# A nanobody against archaeal Rpo11, mutation by mutation

The target was Rpo11, a subunit of the DNA-directed RNA polymerase of Archaea.

Target sequence: MEIKVLENEKNRLRFEIVGGSHTLANMITKELWNEGDVTVSGYNLMHPQTQNIVILLETTKKDPKKVLLETLSSIKKKNTEFKTQFAKAMK

Starting nanobody (VHH): EVQLVESGGGLVQPGGSLRLSCAASGFTISDKAMSWVRQAPGKGLEWIGTILTDGSTYYNPSLKSLVTISRDNSKNTLYLQMNSLRAEDTATYYCAASDFEGVAKGGGYFEYWGQGTTVTVSS

Backbone model:
Amino acid sequence: MEIKVLENEKNRLRFEIVGGSHTLANMITKELWNEGDVTVSGYNLMHPQTQNIVILLETTKKDPKKVLLETLSSIKKKNTEFKTQFAKAMK
Amino acid sequence: EVQLVESGGGLVQPGGSLRLSCAASGFTISDKAMSWVRQAPGKGLEWIGTILTDGSTYYNPSLKSLVTISRDNSKNTLYLQMNSLRAEDTATYYCAASDFEGVAKGGGYFEYWGQGTTVTVSS
């Protein structure tokens, strides 16, 4: 997996995930929408044969890079909670 | 050729309900992100909501309690249910489609548009 930054502006971040998946992009862009400052969140499949995914994120005030990193931390936290609850249920 | 045709507009009394339809042709409706957008007379475009390819729905927060977006894949048709209509809901309502799998509050990421159907809320 490789990340290529296409646009990096005050309120706009566009980047490509080379070797990514629509499942990963879908999860990230849906979680981004939970942030109230986000005005645009979504993705396109730019190269179906190579499965290159382009994510676009726009905000009103917050730094899109920070918003994305916080979103990734939130996803990691949810995964950890699921693991904890599943282990607890197996007792 | 992608085409979108809205219908179901008309005159409705305040407090009434109305369901708009958008018939799609040239593509399978579940393969694109589908949106409703409206334009009141003399105003800019206002995003109402979006249904993504997996059926997830997202709404303009100011309209969330008043509208519901759905689709019927067997009829290749998108719907907008509107309840508790007010005079400020008078507008031309547009159906839109995009290969961008996402939500945009500004409404500026839609490649295909219908001609619109007019809703007038008046006593």

The site combined a target strand, T39 to N44, with nearby L56 and the helical residues H22, N26, K30 and W33. In the starting model, the binder's CDR3 loop paired with the strand through backbone hydrogen bonds, while CDR2 met target K30. Every structure and every effect on binding described here was computed, not measured. Each mutant was compared with the parent sequence, meaning the best design up to that point.

## CDR2 and CDR3 along the helix and strand

Giving the binder T53R + A104K resulted in a predicted improvement in binding. T53 had no stable partner, whereas R53 hydrogen-bonded to target H22. K104 rested against target V40, as alanine had. Binder Y58 gained a hydrogen bond to target K30, and binder Y109 lost its contacts with target R12, V40 and L56. Arginine's reach may have helped, but neither mutation was tested alone. Both entered the parent sequence.

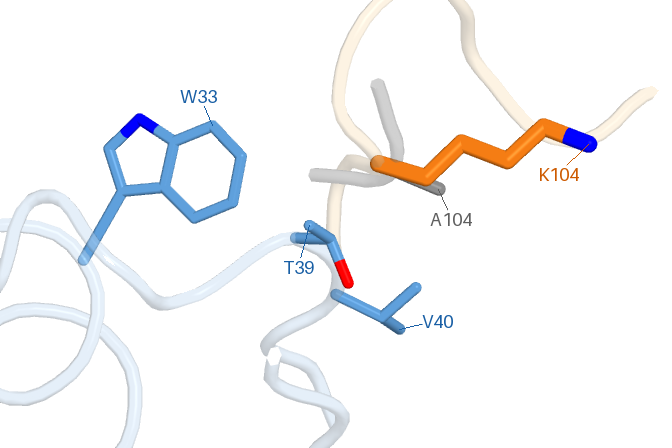
A104K beside target W33, T39 and V40, with the old side chain gray, the new one orange and target residues blue. Each close-up shows one of several predicted models, with close polar atoms joined by dashes; the text counts only contacts that most of the models share.

Next came V103R, and the prediction was enhanced binding. Like valine, arginine lay against target W33 and made a backbone hydrogen bond with target S41, while binder Y58 lost its bond to target K30. These contacts did not explain the gain, though a long cationic side chain may suit a tryptophan ring. R103 was carried forward.

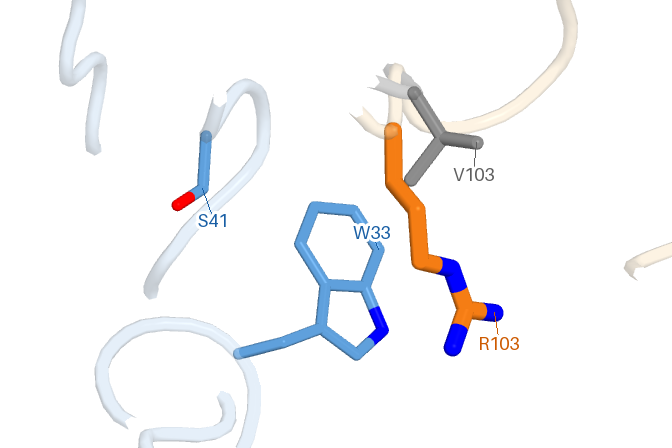
V103R with target W33 and S41.

K105N was a large predicted loss for binding. K105 had packed against target T39 and paired with its backbone, and the mutant could not be placed reliably on the target. Asparagine can make the same backbone bond, so lysine's length or charge probably mattered.

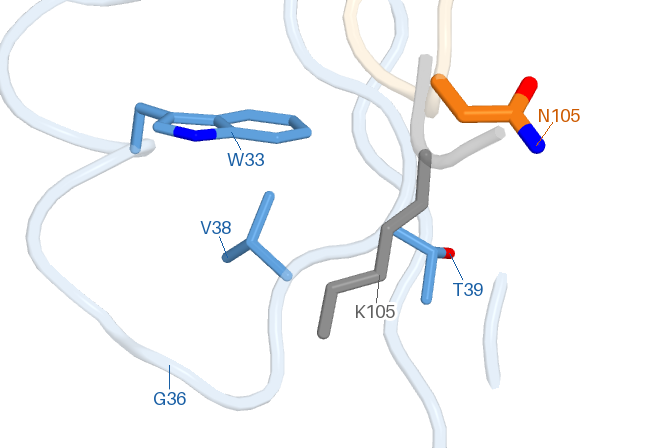
K105N, overlaid on the parent's pose, near target W33, G36, V38 and T39.

Predicted binding strength for R53W was far lower than for the parent sequence. In this parent's model, R53 only grazed target H22 and Y43, yet tryptophan left no dependable binding arrangement. A rigid double ring may have been hard to fit where a flexible chain had been.

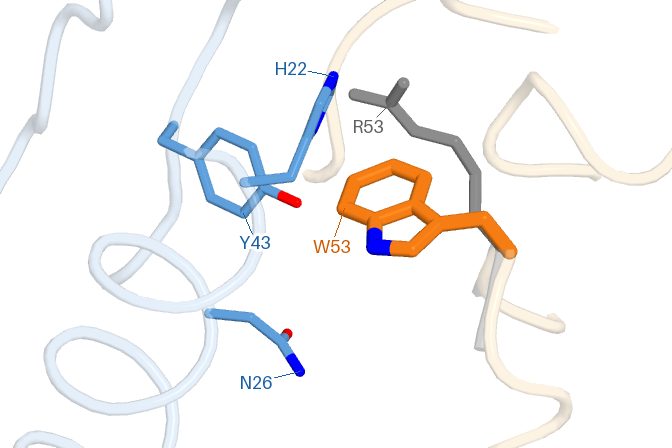
R53W, overlaid on the parent's pose, near target H22, N26 and Y43.

## The middle of the strand

When the binder took on G102Q, modelled binding fell steeply. G102 had lightly touched target S41 and G42, between two binder residues bonded to the strand's backbone. The mutant had no convincing docked position, suggesting too little room for glutamine.

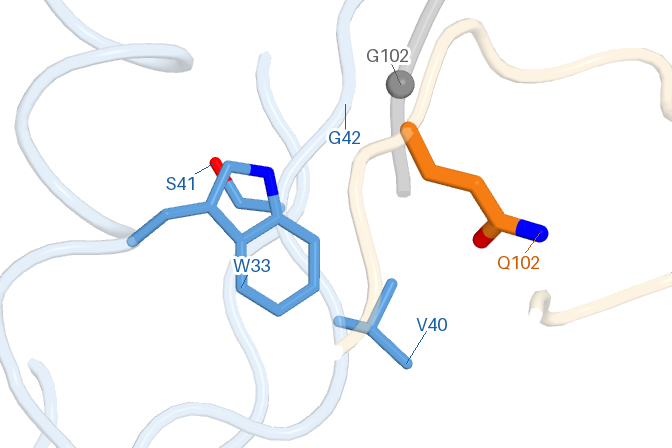
G102Q among target W33, V40, S41 and G42.

For G102S, the prediction was greatly reduced binding. Even this small side chain opposite target S41 and G42 left the complex uncertain. The loop probably needed either glycine's minimal size or the unusual backbone angles it allows.

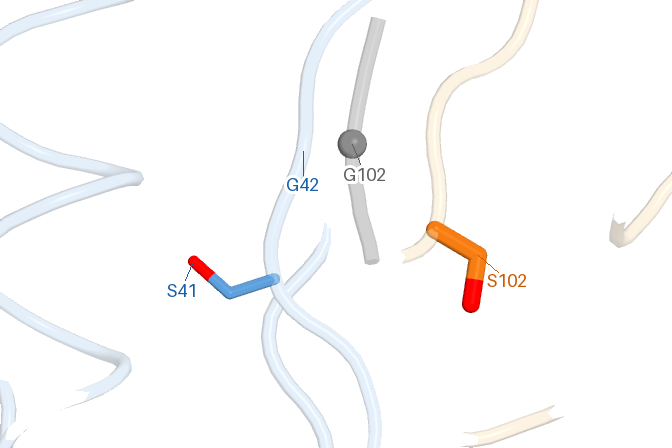
G102S, overlaid on the parent's pose, beside target S41 and G42.

## CDR2 and the end of the strand

R53L was a loss for binding in the model. Leucine traded arginine's glancing contacts with target H22 and Y43 for packing against target L45, which binder D99 and E101 also engaged. However, binder S56 lost its hydrogen bond to target K30, and binder F100 left target N44. The new contacts apparently did not repay the old ones.

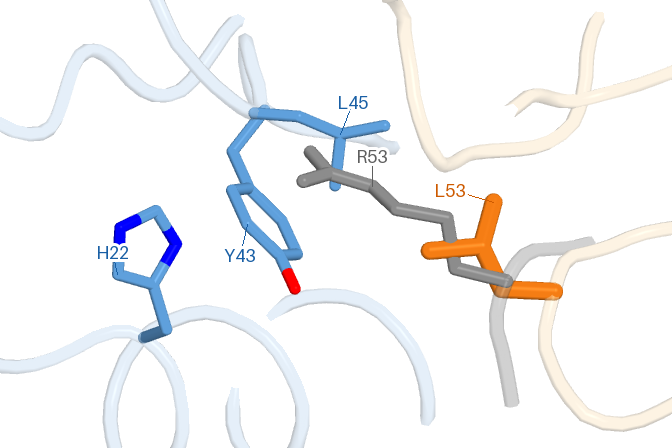
R53L with target H22, Y43 and L45.

Computed binding for D54S + S56T was much weaker than for the parent sequence. D54 had formed a salt bridge with target K30, and S56 a hydrogen bond to the same lysine. Neither replacement held a lasting contact. Losing the charge pair was a plausible cause, although the two mutations were not separated.

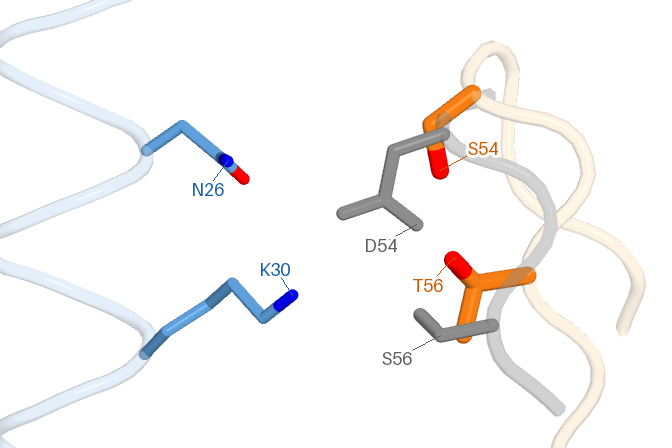
D54S + S56T near target N26 and K30.

Introducing R53L + D99W brought a large predicted loss of binding. In the parent, R53 had brushed target H22 and Y43, and D99 had made a backbone hydrogen bond to target N44. The mutant gave no trustworthy complex. Because R53L alone had cost less, the bulky tryptophan probably added to the damage.

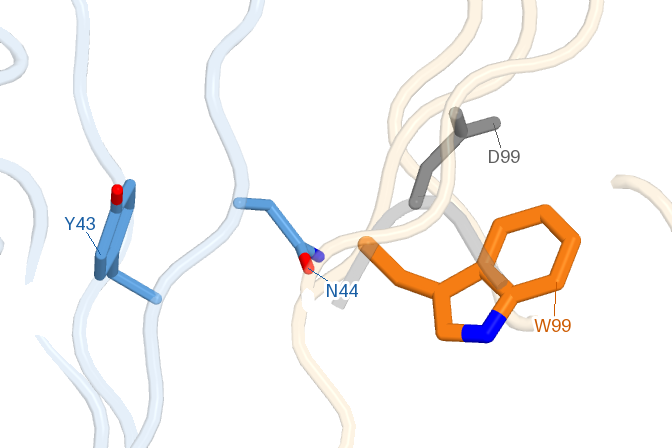
D99W beside target Y43 and N44.

## CDR3 across W33 and the strand face

The call for R103Y was a sharp reduction in predicted binding. Tyrosine still lay against target W33, but the backbone hydrogen bond with target S41 disappeared. Valine and arginine had both kept that bond, so accommodating the ring may have pulled the loop off the strand.

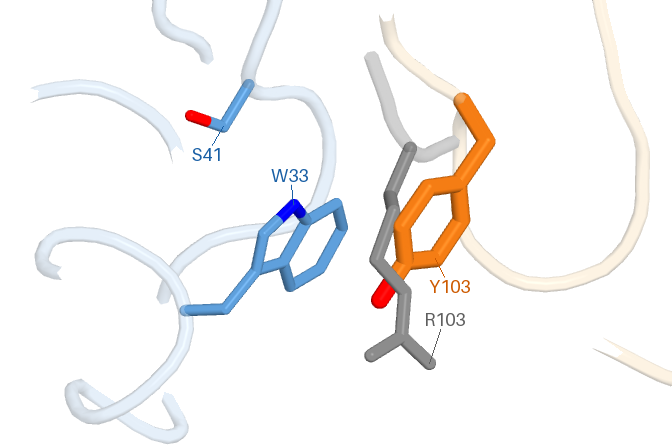
R103Y with target W33 and S41.

F100G was a major loss for modelled binding. The phenyl ring had covered target V40, G42, Y43, N44 and L56, and without it the binder had no well-defined position. Glycine presumably left this patch uncovered and loosened the loop as well.

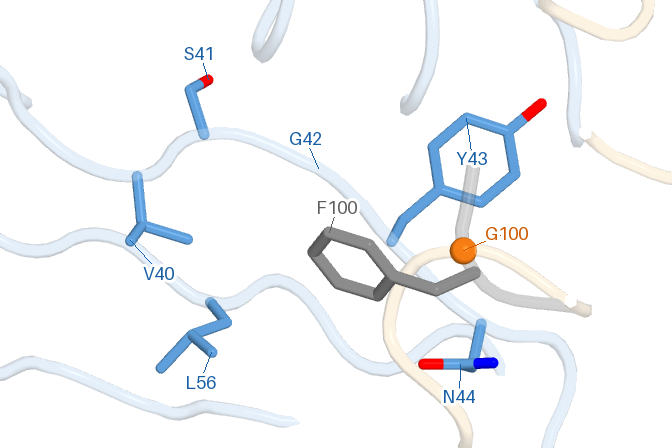
F100G, overlaid on the parent's pose, against target V40 to N44 and L56.

Predicted binding strength for E101Q was higher than for the parent sequence. Glutamine kept glutamate's backbone pairing and packing with target Y43, and binder R53 now settled against target H22. The mutation removed a charge while preserving shape and polarity, which may have suited the surroundings of the tyrosine. Q101 joined the parent sequence.

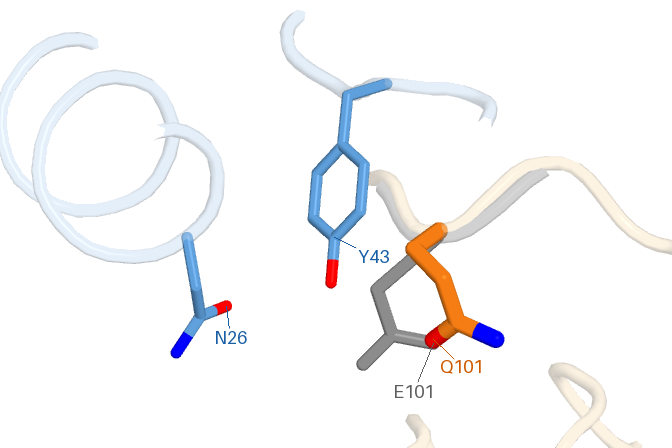
E101Q with target N26 and Y43.

With D99Q + Q101A, the result was a large drop in computed binding. D99 had bonded to target N44 and Q101 had lain along target Y43, but no reliable complex emerged for the mutant. Alanine may have offered too little packing, though either mutation could have been responsible.

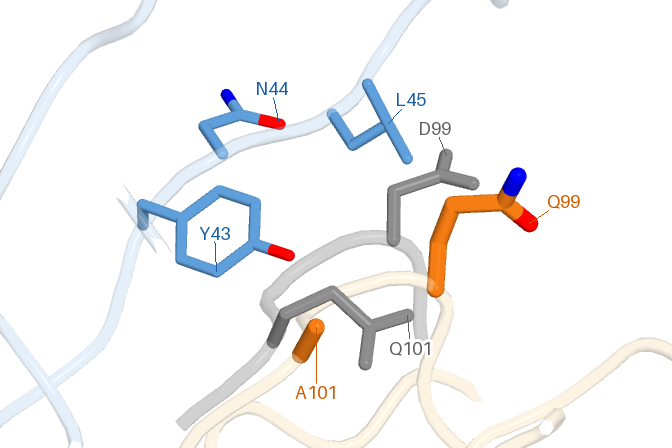
D99Q + Q101A near target Y43, N44 and L45.

D99P came next and was predicted to weaken binding greatly. The parent's backbone hydrogen bond to target N44 gave way to an uncertain placement of the whole binder. Proline lacks an amide hydrogen and restricts the backbone, and either property could have disturbed this end of CDR3.

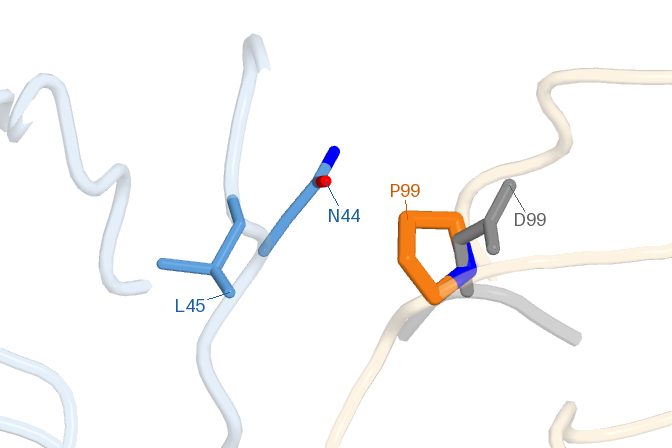
D99P beside target N44 and L45.

K104W was a heavy loss for predicted binding. Tryptophan touched target V40 just as lysine had, but binder D99 lost its bond to target N44. Since that bond lay at the strand's other end, the large ring may have shifted the loop as a whole.

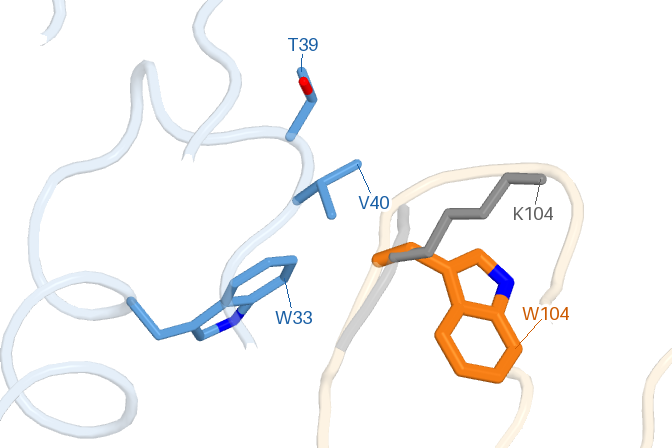
K104W with target W33, T39 and V40.

Modelled binding for F100M + K104R was weaker than for the parent sequence. Methionine retained phenylalanine's contacts with target G42, Y43 and L56 but not those with V40 and N44. R104 stayed against target V40, and binder D99 lost its bond to target N44. Poorer coverage by methionine was a reasonable explanation, but an effect of R104 could not be excluded.

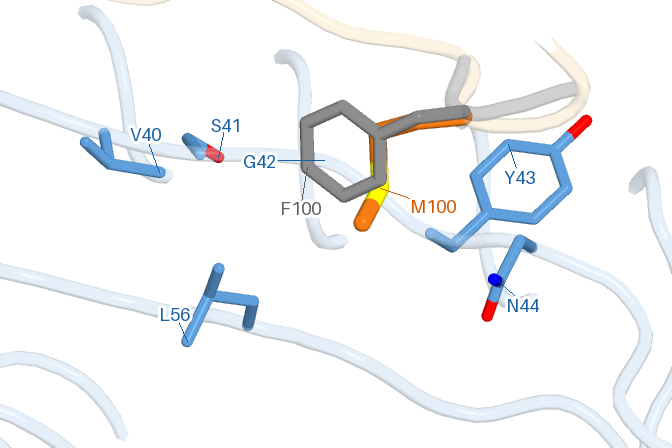
F100M against target V40 to N44 and L56.

Making F100Y produced a severe loss of predicted binding. Phenylalanine's broad packing shrank to faint contact with target Y43 and N44, and binder D99 again lost its hydrogen bond. Tyrosine adds only a hydroxyl, so the patch seemed to lack either room or a polar partner for it.

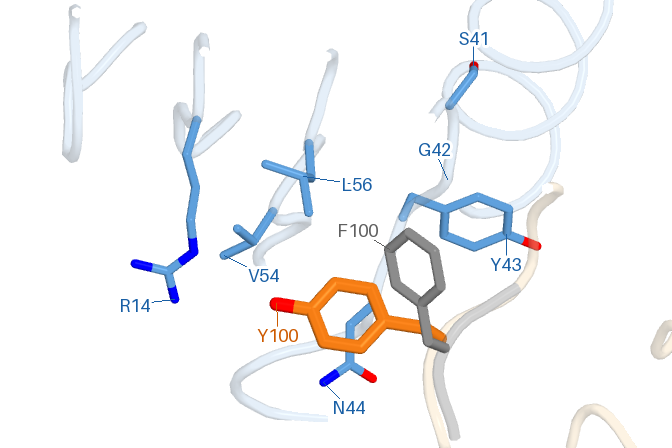
F100Y among target R14, S41 to N44, V54 and L56.

For Q101M, the prediction was much weaker binding. Methionine kept the backbone pairing with target Y43 but no longer packed against it. In CDR2, R53 left target H22, while D54 and S56 lost hydrogen bonds to target N26 and K30, respectively. A polar tip at binder position 101 may therefore have helped seat the neighboring loop.

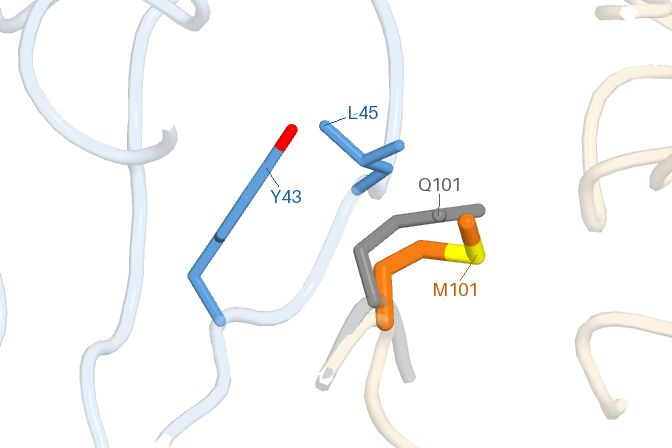
Q101M beside target Y43 and L45.

## The whole interface

The best design carried T53R + E101Q + V103R + A104K. Its predicted binding was far better than that of the starting nanobody, and its interface was modelled with confidence.

Final sequence: EVQLVESGGGLVQPGGSLRLSCAASGFTISDKAMSWVRQAPGKGLEWIGTILRDGSTYYNPSLKSLVTISRDNSKNTLYLQMNSLRAEDTATYYCAASDFQGRKKGGGYFEYWGQGTTVTVSS

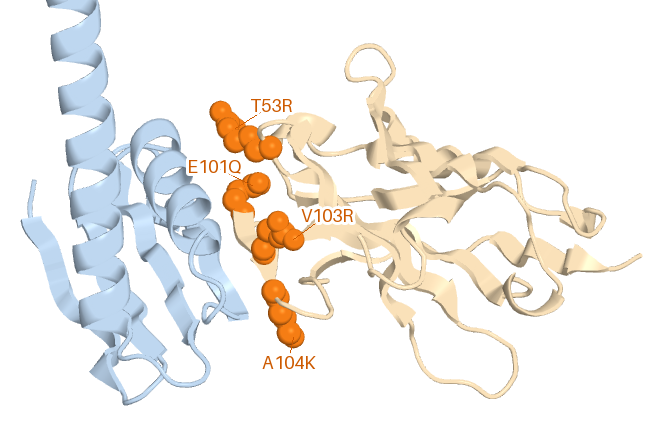
The final complex, with the target pale blue, the binder pale orange and side chains that differ from the start as orange spheres.

The predictions favored a CDR3 whose backbone followed the target strand, with binder positions 99, 101, 103 and 105 bonded to target N44, Y43, S41 and T39, respectively. Within that loop they favored aspartate at 99, phenylalanine at 100 over the patch around target G42 and L56, neutral but polar glutamine at 101, and glycine at 102. Long, flexible, positive side chains at 103 to 105 suited the surface of target W33, T39 and V40, although lysine at 104 was never compared with alanine in isolation. In CDR2, the preferred set was arginine at 53 against target H22, with aspartate at 54 and serine at 56 holding target K30.

The changes to avoid, by the same predictions, were bulky aromatics at binder positions 53, 103, 104 and probably 99, proline at 99, and even a small side chain at 102. Leucine at 53, methionine at 101, asparagine at 105, and removing or hydroxylating the ring at 100 were also disfavored.